Student: The target is an SseB family protein from Carbonactinospora thermoautotrophica: MSETGPEGLQNSMEAALARLVDGGDHLEFLQALAGSEVLLPQPEGHGEQTVLPIMQEQDGQQFIPAFTSTERLAEAGLADQEVVAVGGAELGAHWPADPLPLTLNPGSEISVAVPPEAMRALPNLLGS
The starting antibody Fv, numbered sequentially along each chain, is: VH: QVQLQQSGSELVRPGASVKLSCKASGYTFTRYYMHWVKQRPGQGLEWIGTIFPRSGKIYYDEKFKNKATLTVDTSSSTAFMQLSSLTSEDSAVYFCTRTPDGRSLSERLDYWGQGTLVTVSA VL: QAVVTQESALTTSPGETVTLTCRSSTGDVYELLFANWVQEKPDHFFTGLIGDFGERVPGVPARFSGSLIGHKAALTITGAQTEDESVYFCALRHKNILVFGGGTKLTVL

The predicted pose of the binder on its target:
Amino acid sequence: MSETGPEGLQNSMEAALARLVDGGDHLEFLQALAGSEVLLPQPEGHGEQTVLPIMQEQDGQQFIPAFTSTERLAEAGLADQEVVAVGGAELGAHWPADPLPLTLNPGSEISVAVPPEAMRALPNLLGS
Amino acid sequence: QVQLQQSGSELVRPGASVKLSCKASGYTFTRYYMHWVKQRPGQGLEWIGTIFPRSGKIYYDEKFKNKATLTVDTSSSTAFMQLSSLTSEDSAVYFCTRTPDGRSLSERLDYWGQGTLVTVSA
Amino acid sequence: QAVVTQESALTTSPGETVTLTCRSSTGDVYELLFANWVQEKPDHFFTGLIGDFGERVPGVPARFSGSLIGHKAALTITGAQTEDESVYFCALRHKNILVFGGGTKLTVL
């Protein structure tokens, strides 16, 4: 269940992001991610399976995008994009062997890149 | 090209205060935490505290929170540590070192200052 | 209150593989993901070697690698060289606190 946080934050995950980029604790952030849902863009015709989409930076580096709200999707020019909400811990449990980071809110002032090893650790951070 | 240039050695009396500096260059000062570390002769490293220049947020080790005061001047890209009420136990080499902010979640203590020797003598 | 423990000294020979370890008294496996490894060369010259998640600092020779082995963080030097004779410190992050180990003196004979 999402709530609008203070000062224009869209939910508790965005509050955790704001704390992180202001010098907050990395483990606290990863625990919040593990317990939160994020929005994954889905390519057309993905069927019943959730797809981990891959995007590419201008320098050729690849990443898996995720968004903390539909407002962040709209800011990225993806307002009409089909998405699926997935829990952070569930993403981590199925994080692929290929070592791509997850980038939250790519292009945003509150964008964060989560390394593959951190993603894979998320299932173990639930209930800690 | 990244450099952390620390101020020169200090010889001070017990009970006095000293303010050490660490001038950063070659990178965006507000995108990195600054840490301060103490090394006494023949001993390992002790973390004193950390300041994040963009927000001014500060974390101290409990042993140092009544000893050290961390500040920054973002216009000069300089971090400061003031040590107060000096005793002989404060005689040490003090280092500054940086880590990236949380945007990448990939911190590393990659660059260190050259150290500032503080000697407290009666 | 966390205590970080390292071997006090290790000896190796040129060309050999040596592994330094780092353990936290808390037993919290996840703080080992944030282990940093720092090298102290003579005259208090410190440089970073390994950052969070075992990532090598750019410019560090490829013979240095960071990993987890059991419930310890590990720094492995594959094909040690005489210039690797140094003191190596592990630093762990614990709730916004950096905690340094006592350092491992590596001798390369």
How does it sit?

Tutor: Every structure and outcome here is computed, not measured. Heavy CDR-H3 lays L105 among the target's L20, H26, F29, L30, V112, V114 and P115. Beside it, heavy R103 pairs backbones with target A113, and heavy E107 hydrogen-bonds to target H26. Heavy Y33, R54 and Y59 bond to the backbone of target V21 or G23. Light F34 rests on target H26 and L30, light Y30 on N124 and L125, and light F53 on P115, E117 and A118.

Student: What happens with heavy R103Y, in CDR-H3, plus light L33V and F34L, in CDR-L1?

Tutor: A large predicted loss, with no reliable pose. Heavy R103 had touched target V21 and bonded to E109's backbone, while light L33 only grazed target A121. Losing arginine's reach or light F34's ring could matter, but the edits cannot be separated.

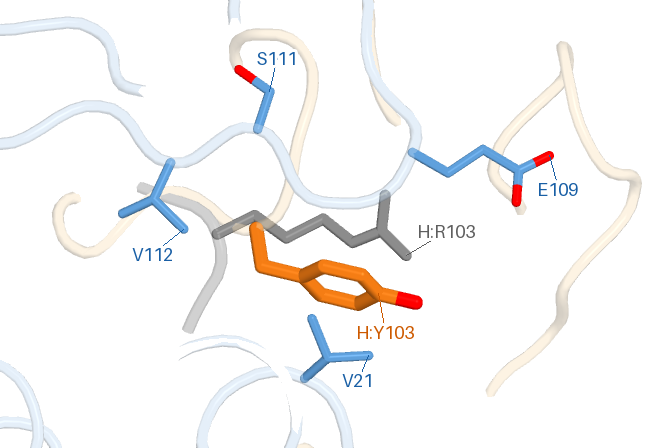
Heavy R103Y near target V21, E109, S111 and V112, with the old side chain gray, the new one orange and target residues blue. These views use one predicted model apiece and draw its polar contacts as dashes; the text follows the consensus of the predictions, so the two can differ.

Student: And light F53I, in CDR-L2?

Tutor: The modelled interface improves greatly, making this the running best. Isoleucine keeps only target E117 of the ring's partners. Elsewhere, heavy Y33 gains a bond to target G24's backbone and light R93 a salt bridge to target D25, though other contacts go. The smaller side chain may let the antibody settle differently.

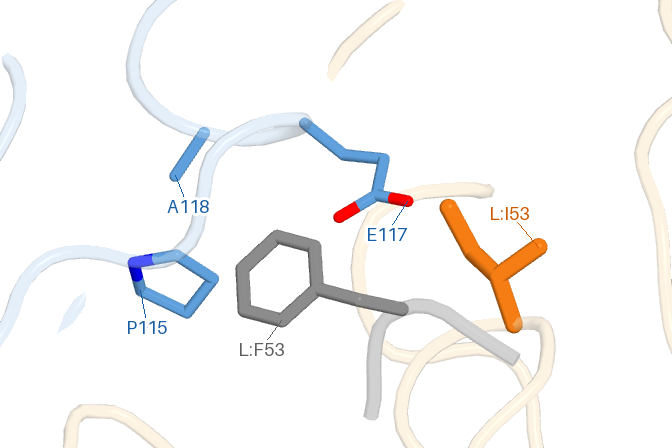
Light F53I beside target P115, E117 and A118.

Student: Keeping light I53, what about heavy K57N and Y59S, in CDR-H2, with light F34M?

Tutor: This step is predicted to weaken binding sharply, and no dependable pose emerges. Heavy K57 was peripheral, but heavy Y59 bonded to target G23's backbone and light F34 lay against target H26. Serine is probably too short for that bond, and methionine lacks a flat face; either could contribute.

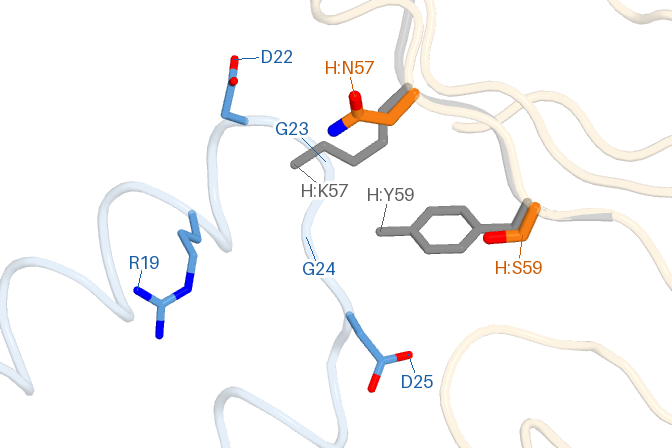
Heavy Y59S and K57N laid onto the earlier design's pose, near target R19, D22, G23, G24 and D25.

Student: How does heavy G102N, in CDR-H3, fare?

Tutor: It is a poorer predicted binder. Glycine hardly met the target, whereas asparagine hydrogen-bonds to H26 and the backbones of L20 and G24. Those contacts don't explain the loss, though a new side chain might crowd this loop.

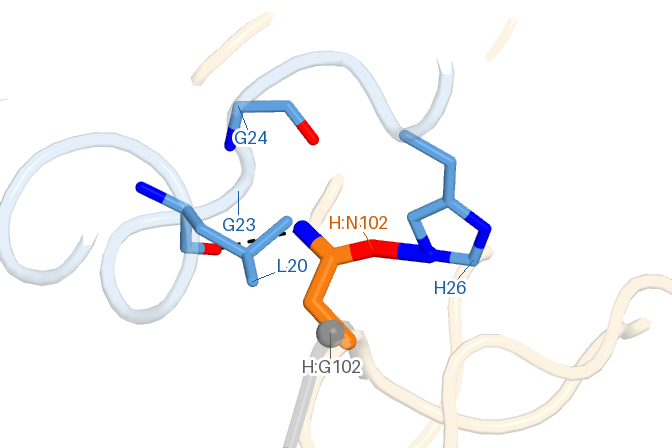
Heavy G102N among target L20, G23, G24 and H26.

Student: What about heavy S104T and L105V, further along that loop?

Tutor: Predicted binding is essentially unchanged, so the running best stays. Threonine, like serine, only brushes the target. Valine gives up leucine's contacts with target L20, V112 and P115, but meets L30 and pairs backbones with A113, apparently an even trade.

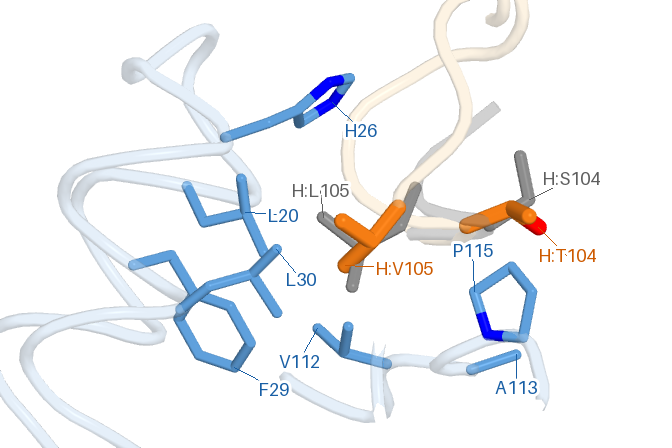
Heavy L105V and S104T near target L20, H26, F29, L30, V112, A113 and P115.

Student: Suppose the step is heavy K57Q, light Y30H and, in CDR-L3, light K95R?

Tutor: The modelled interface deteriorates badly. Light Y30 had rested on target L27, and histidine finds no lasting partner. The other two positions stay marginal. Light I53 also leaves target E117, while light E55 approaches it, acid to acid. No single edit can be blamed.

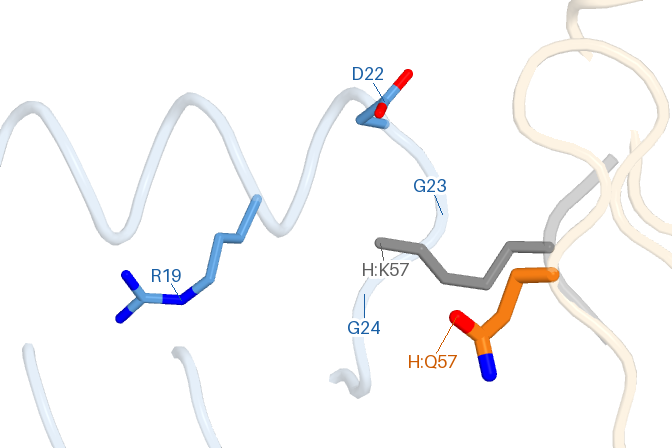
Heavy K57Q near target R19, D22, G23 and G24.

Student: And heavy E107D, in CDR-H3?

Tutor: That is expected to reduce affinity. Aspartate keeps the hydrogen bond to target H26 but no longer nestles against it. Glutamate's extra methylene seems useful for both reach and packing.

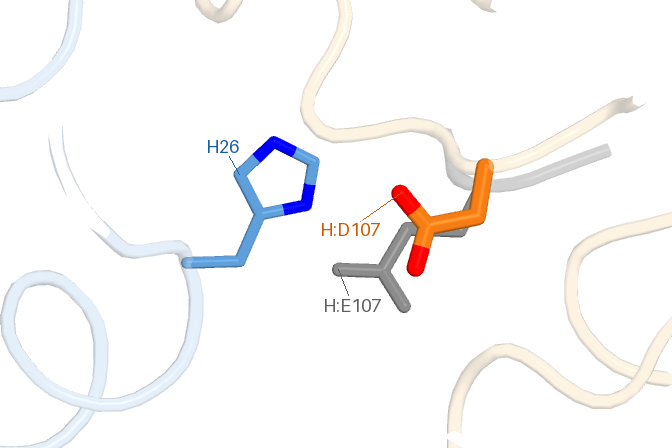
Heavy E107D beside target H26.

Student: What comes of heavy L105H with light V29S and Y30W?

Tutor: A steep predicted loss, without a trustworthy pose. Light V29 had touched target N124, and light Y30 target L27. Heavy L105 occupied a largely hydrophobic patch, where polar histidine is plausibly a poor fit, although this step doesn't isolate it.

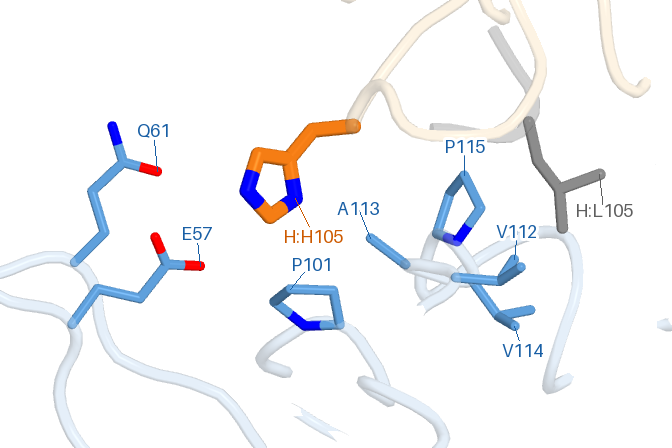
Heavy L105H laid onto the earlier design's pose, with target V112, A113, V114 and P115 among the residues drawn.

Student: What of heavy Y33F, in CDR-H1, with heavy F52Y, in CDR-H2?

Tutor: The pair makes a much poorer predicted binder. Without its hydroxyl, heavy 33 still touches target G23 but loses its bonds to the G23 and G24 backbone. Heavy 52 keeps contact with target D22 and G23. The lost bonds are a likely cost, though the added hydroxyl may also matter.

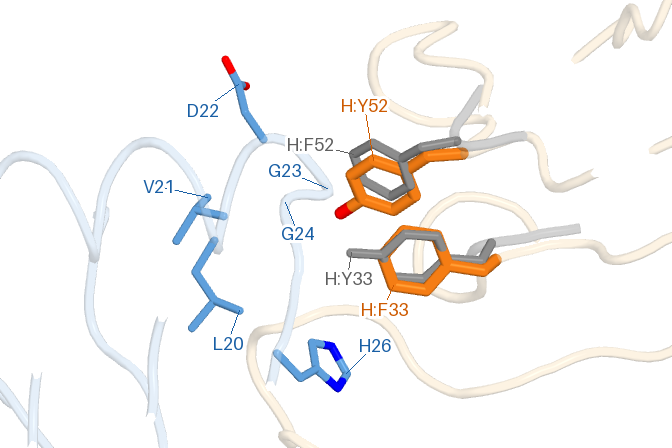
Heavy Y33F and F52Y near target L20, V21, D22, G23, G24 and H26.

Student: And heavy R54Y, in CDR-H2?

Tutor: It is predicted to weaken binding. Arginine bonded to target V21's backbone, while tyrosine merely skims V21 and D22. A flexible, positive donor probably suits this acidic edge better than a ring.

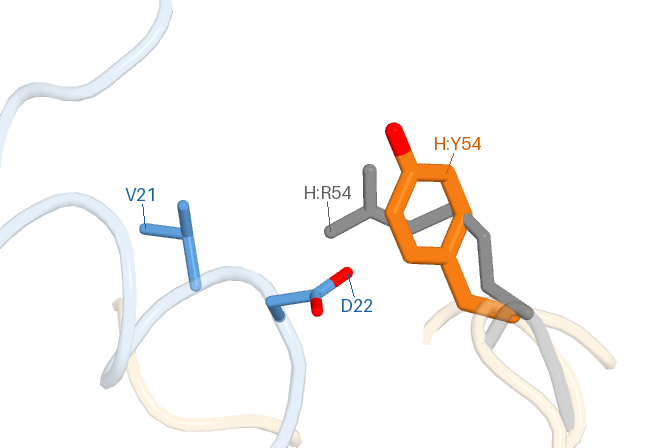
Heavy R54Y beside target V21 and D22.

Student: How about heavy Y33F with light F34K and I53N?

Tutor: The modelled interface deteriorates severely, and the pose moves. Heavy 33 again loses its hydrogen bonds, light K34 abandons target H26, and heavy Y59 lets go of target G23. Light N53 does bond to target E117, but that apparently cannot compensate.

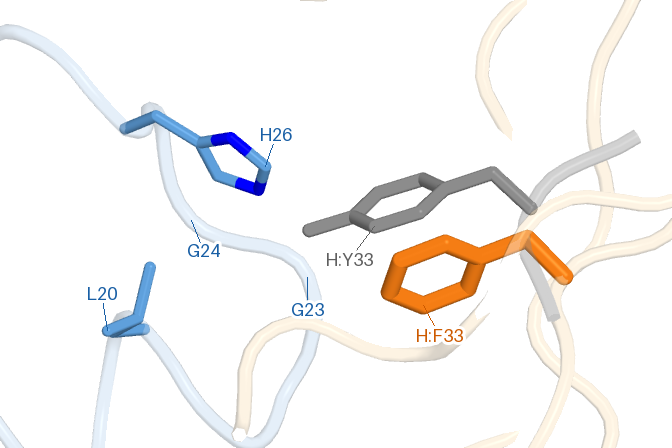
Heavy Y33F near target L20, G23, G24 and H26.

Student: What if heavy G102N is paired with light I53F?

Tutor: This is expected to reduce affinity. Asparagine makes the same hydrogen bonds as before, and phenylalanine regains target P115 and A118, but heavy Y33 loses its bond to target G24 and heavy F52 leaves D22 and G23. Separately, asparagine and phenylalanine each did worse in the predictions, and combining them brings no rescue.

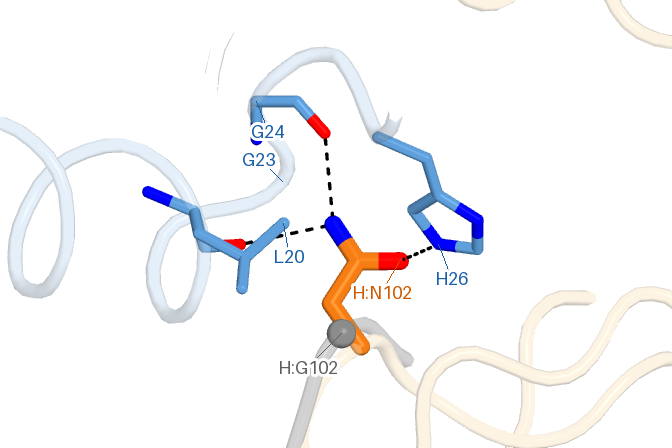
Heavy G102N with target L20, G23, G24 and H26.

Student: And heavy G102N with heavy L105V?

Tutor: A predicted gain, and both edits enter the running best. Asparagine bonds to target L20, G24 and H26, while valine sits on H26, F29, L30 and V114 and pairs backbones with A113. Heavy Y33 loses its hold on target G23 and G24, so that hold is not always needed.

Student: Why the difference from G102N alone?

Tutor: Valine is the only change between those two designs. Leucine and asparagine both reach target L20, so the shorter valine may leave asparagine room to settle.

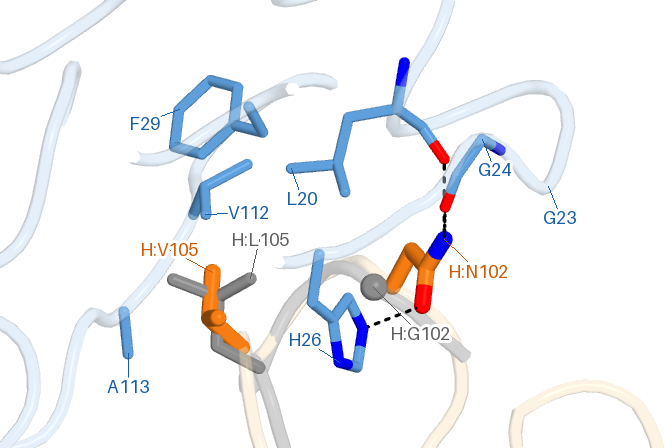
Heavy L105V and G102N near target L20, G23, G24, H26, F29, V112 and A113.

Student: From that design, what do heavy E107D and light I53F do?

Tutor: They give a predicted loss. Phenylalanine spreads from target E117 onto L30 and A118, but aspartate hardly reaches target H26, and light R93 loses its salt bridge to target D25. This fits the earlier cost of shortening heavy E107, without isolating it.

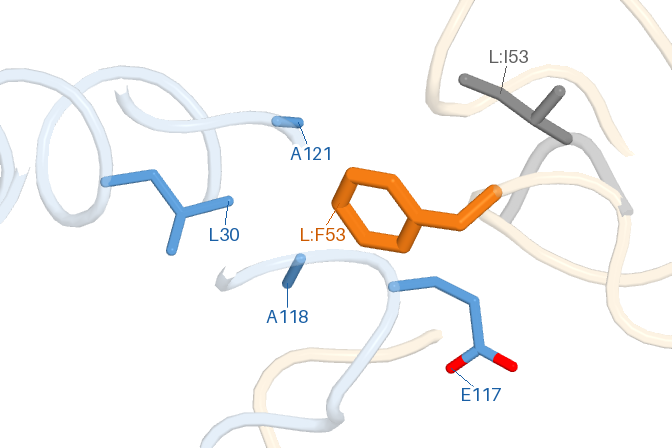
Light I53F near target L30, E117, A118 and A121, with the old binder laid onto the new pose.

Student: And heavy S104T with light Y30D and I53F?

Tutor: Together they are expected to enhance affinity, and all three join the running best. Threonine now rests on target P115, which serine did not. Aspartate keeps target L27 but gives up tyrosine's contacts with N124 and L125. Phenylalanine covers target L30, E117, A118 and A121, and heavy R108 gains a salt bridge to E117. No edit earns the credit alone, but the ring's value seems to depend on its surroundings.

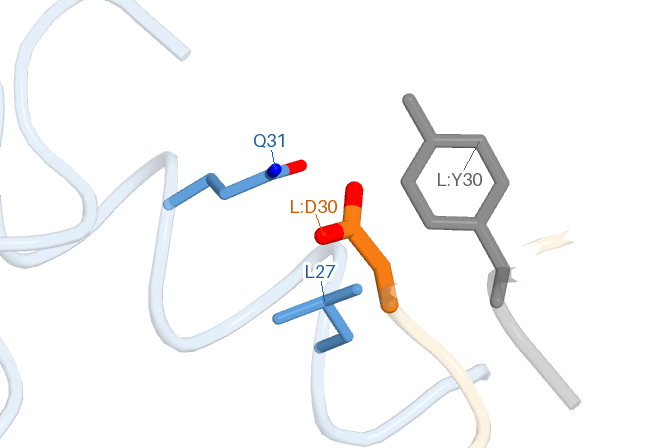
Light Y30D near target L27 and Q31, with the old binder laid onto the new pose.

Student: Which design is best overall?

Tutor: That last one, a far better predicted binder than the start, with a confidently modelled interface. It carries heavy G102N, S104T and L105V and light Y30D, with light 53 back to phenylalanine: VH: QVQLQQSGSELVRPGASVKLSCKASGYTFTRYYMHWVKQRPGQGLEWIGTIFPRSGKIYYDEKFKNKATLTVDTSSSTAFMQLSSLTSEDSAVYFCTRTPDNRTVSERLDYWGQGTLVTVSA VL: QAVVTQESALTTSPGETVTLTCRSSTGDVDELLFANWVQEKPDHFFTGLIGDFGERVPGVPARFSGSLIGHKAALTITGAQTEDESVYFCALRHKNILVFGGGTKLTVL

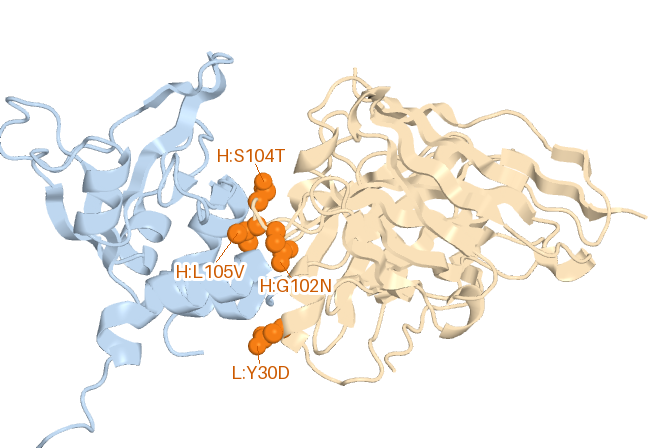
The whole final complex, with the target pale blue, the binder pale orange and side chains that differ from the start as orange spheres.

Student: So what does this target want from a binder?

Tutor: The predictions favor a CDR-H3 that puts a compact hydrophobe at heavy 105 against target H26, F29, L30 and V114, with heavy 103 and 105 pairing backbones with A113. Asparagine at heavy 102 supplies hydrogen bonds around target L20, G24 and H26, but is favored only alongside heavy V105. Heavy 107 needs glutamate's reach to target H26. In the best design, heavy T104 meets target P115, heavy R108 pairs with E117, and phenylalanines at light 34 and 53 cover the helical surface around target L30, although isoleucine at light 53 scored better in the starting context.

The predictions discourage shortening heavy E107 or swapping heavy R54 for tyrosine. Less certainly, since these edits came in groups, they argue against histidine at heavy 105, replacing heavy R103 or light F34, and changing heavy Y33 or Y59. They also favor judging neighbors together, because extra contacts alone do not ensure a better modelled interface.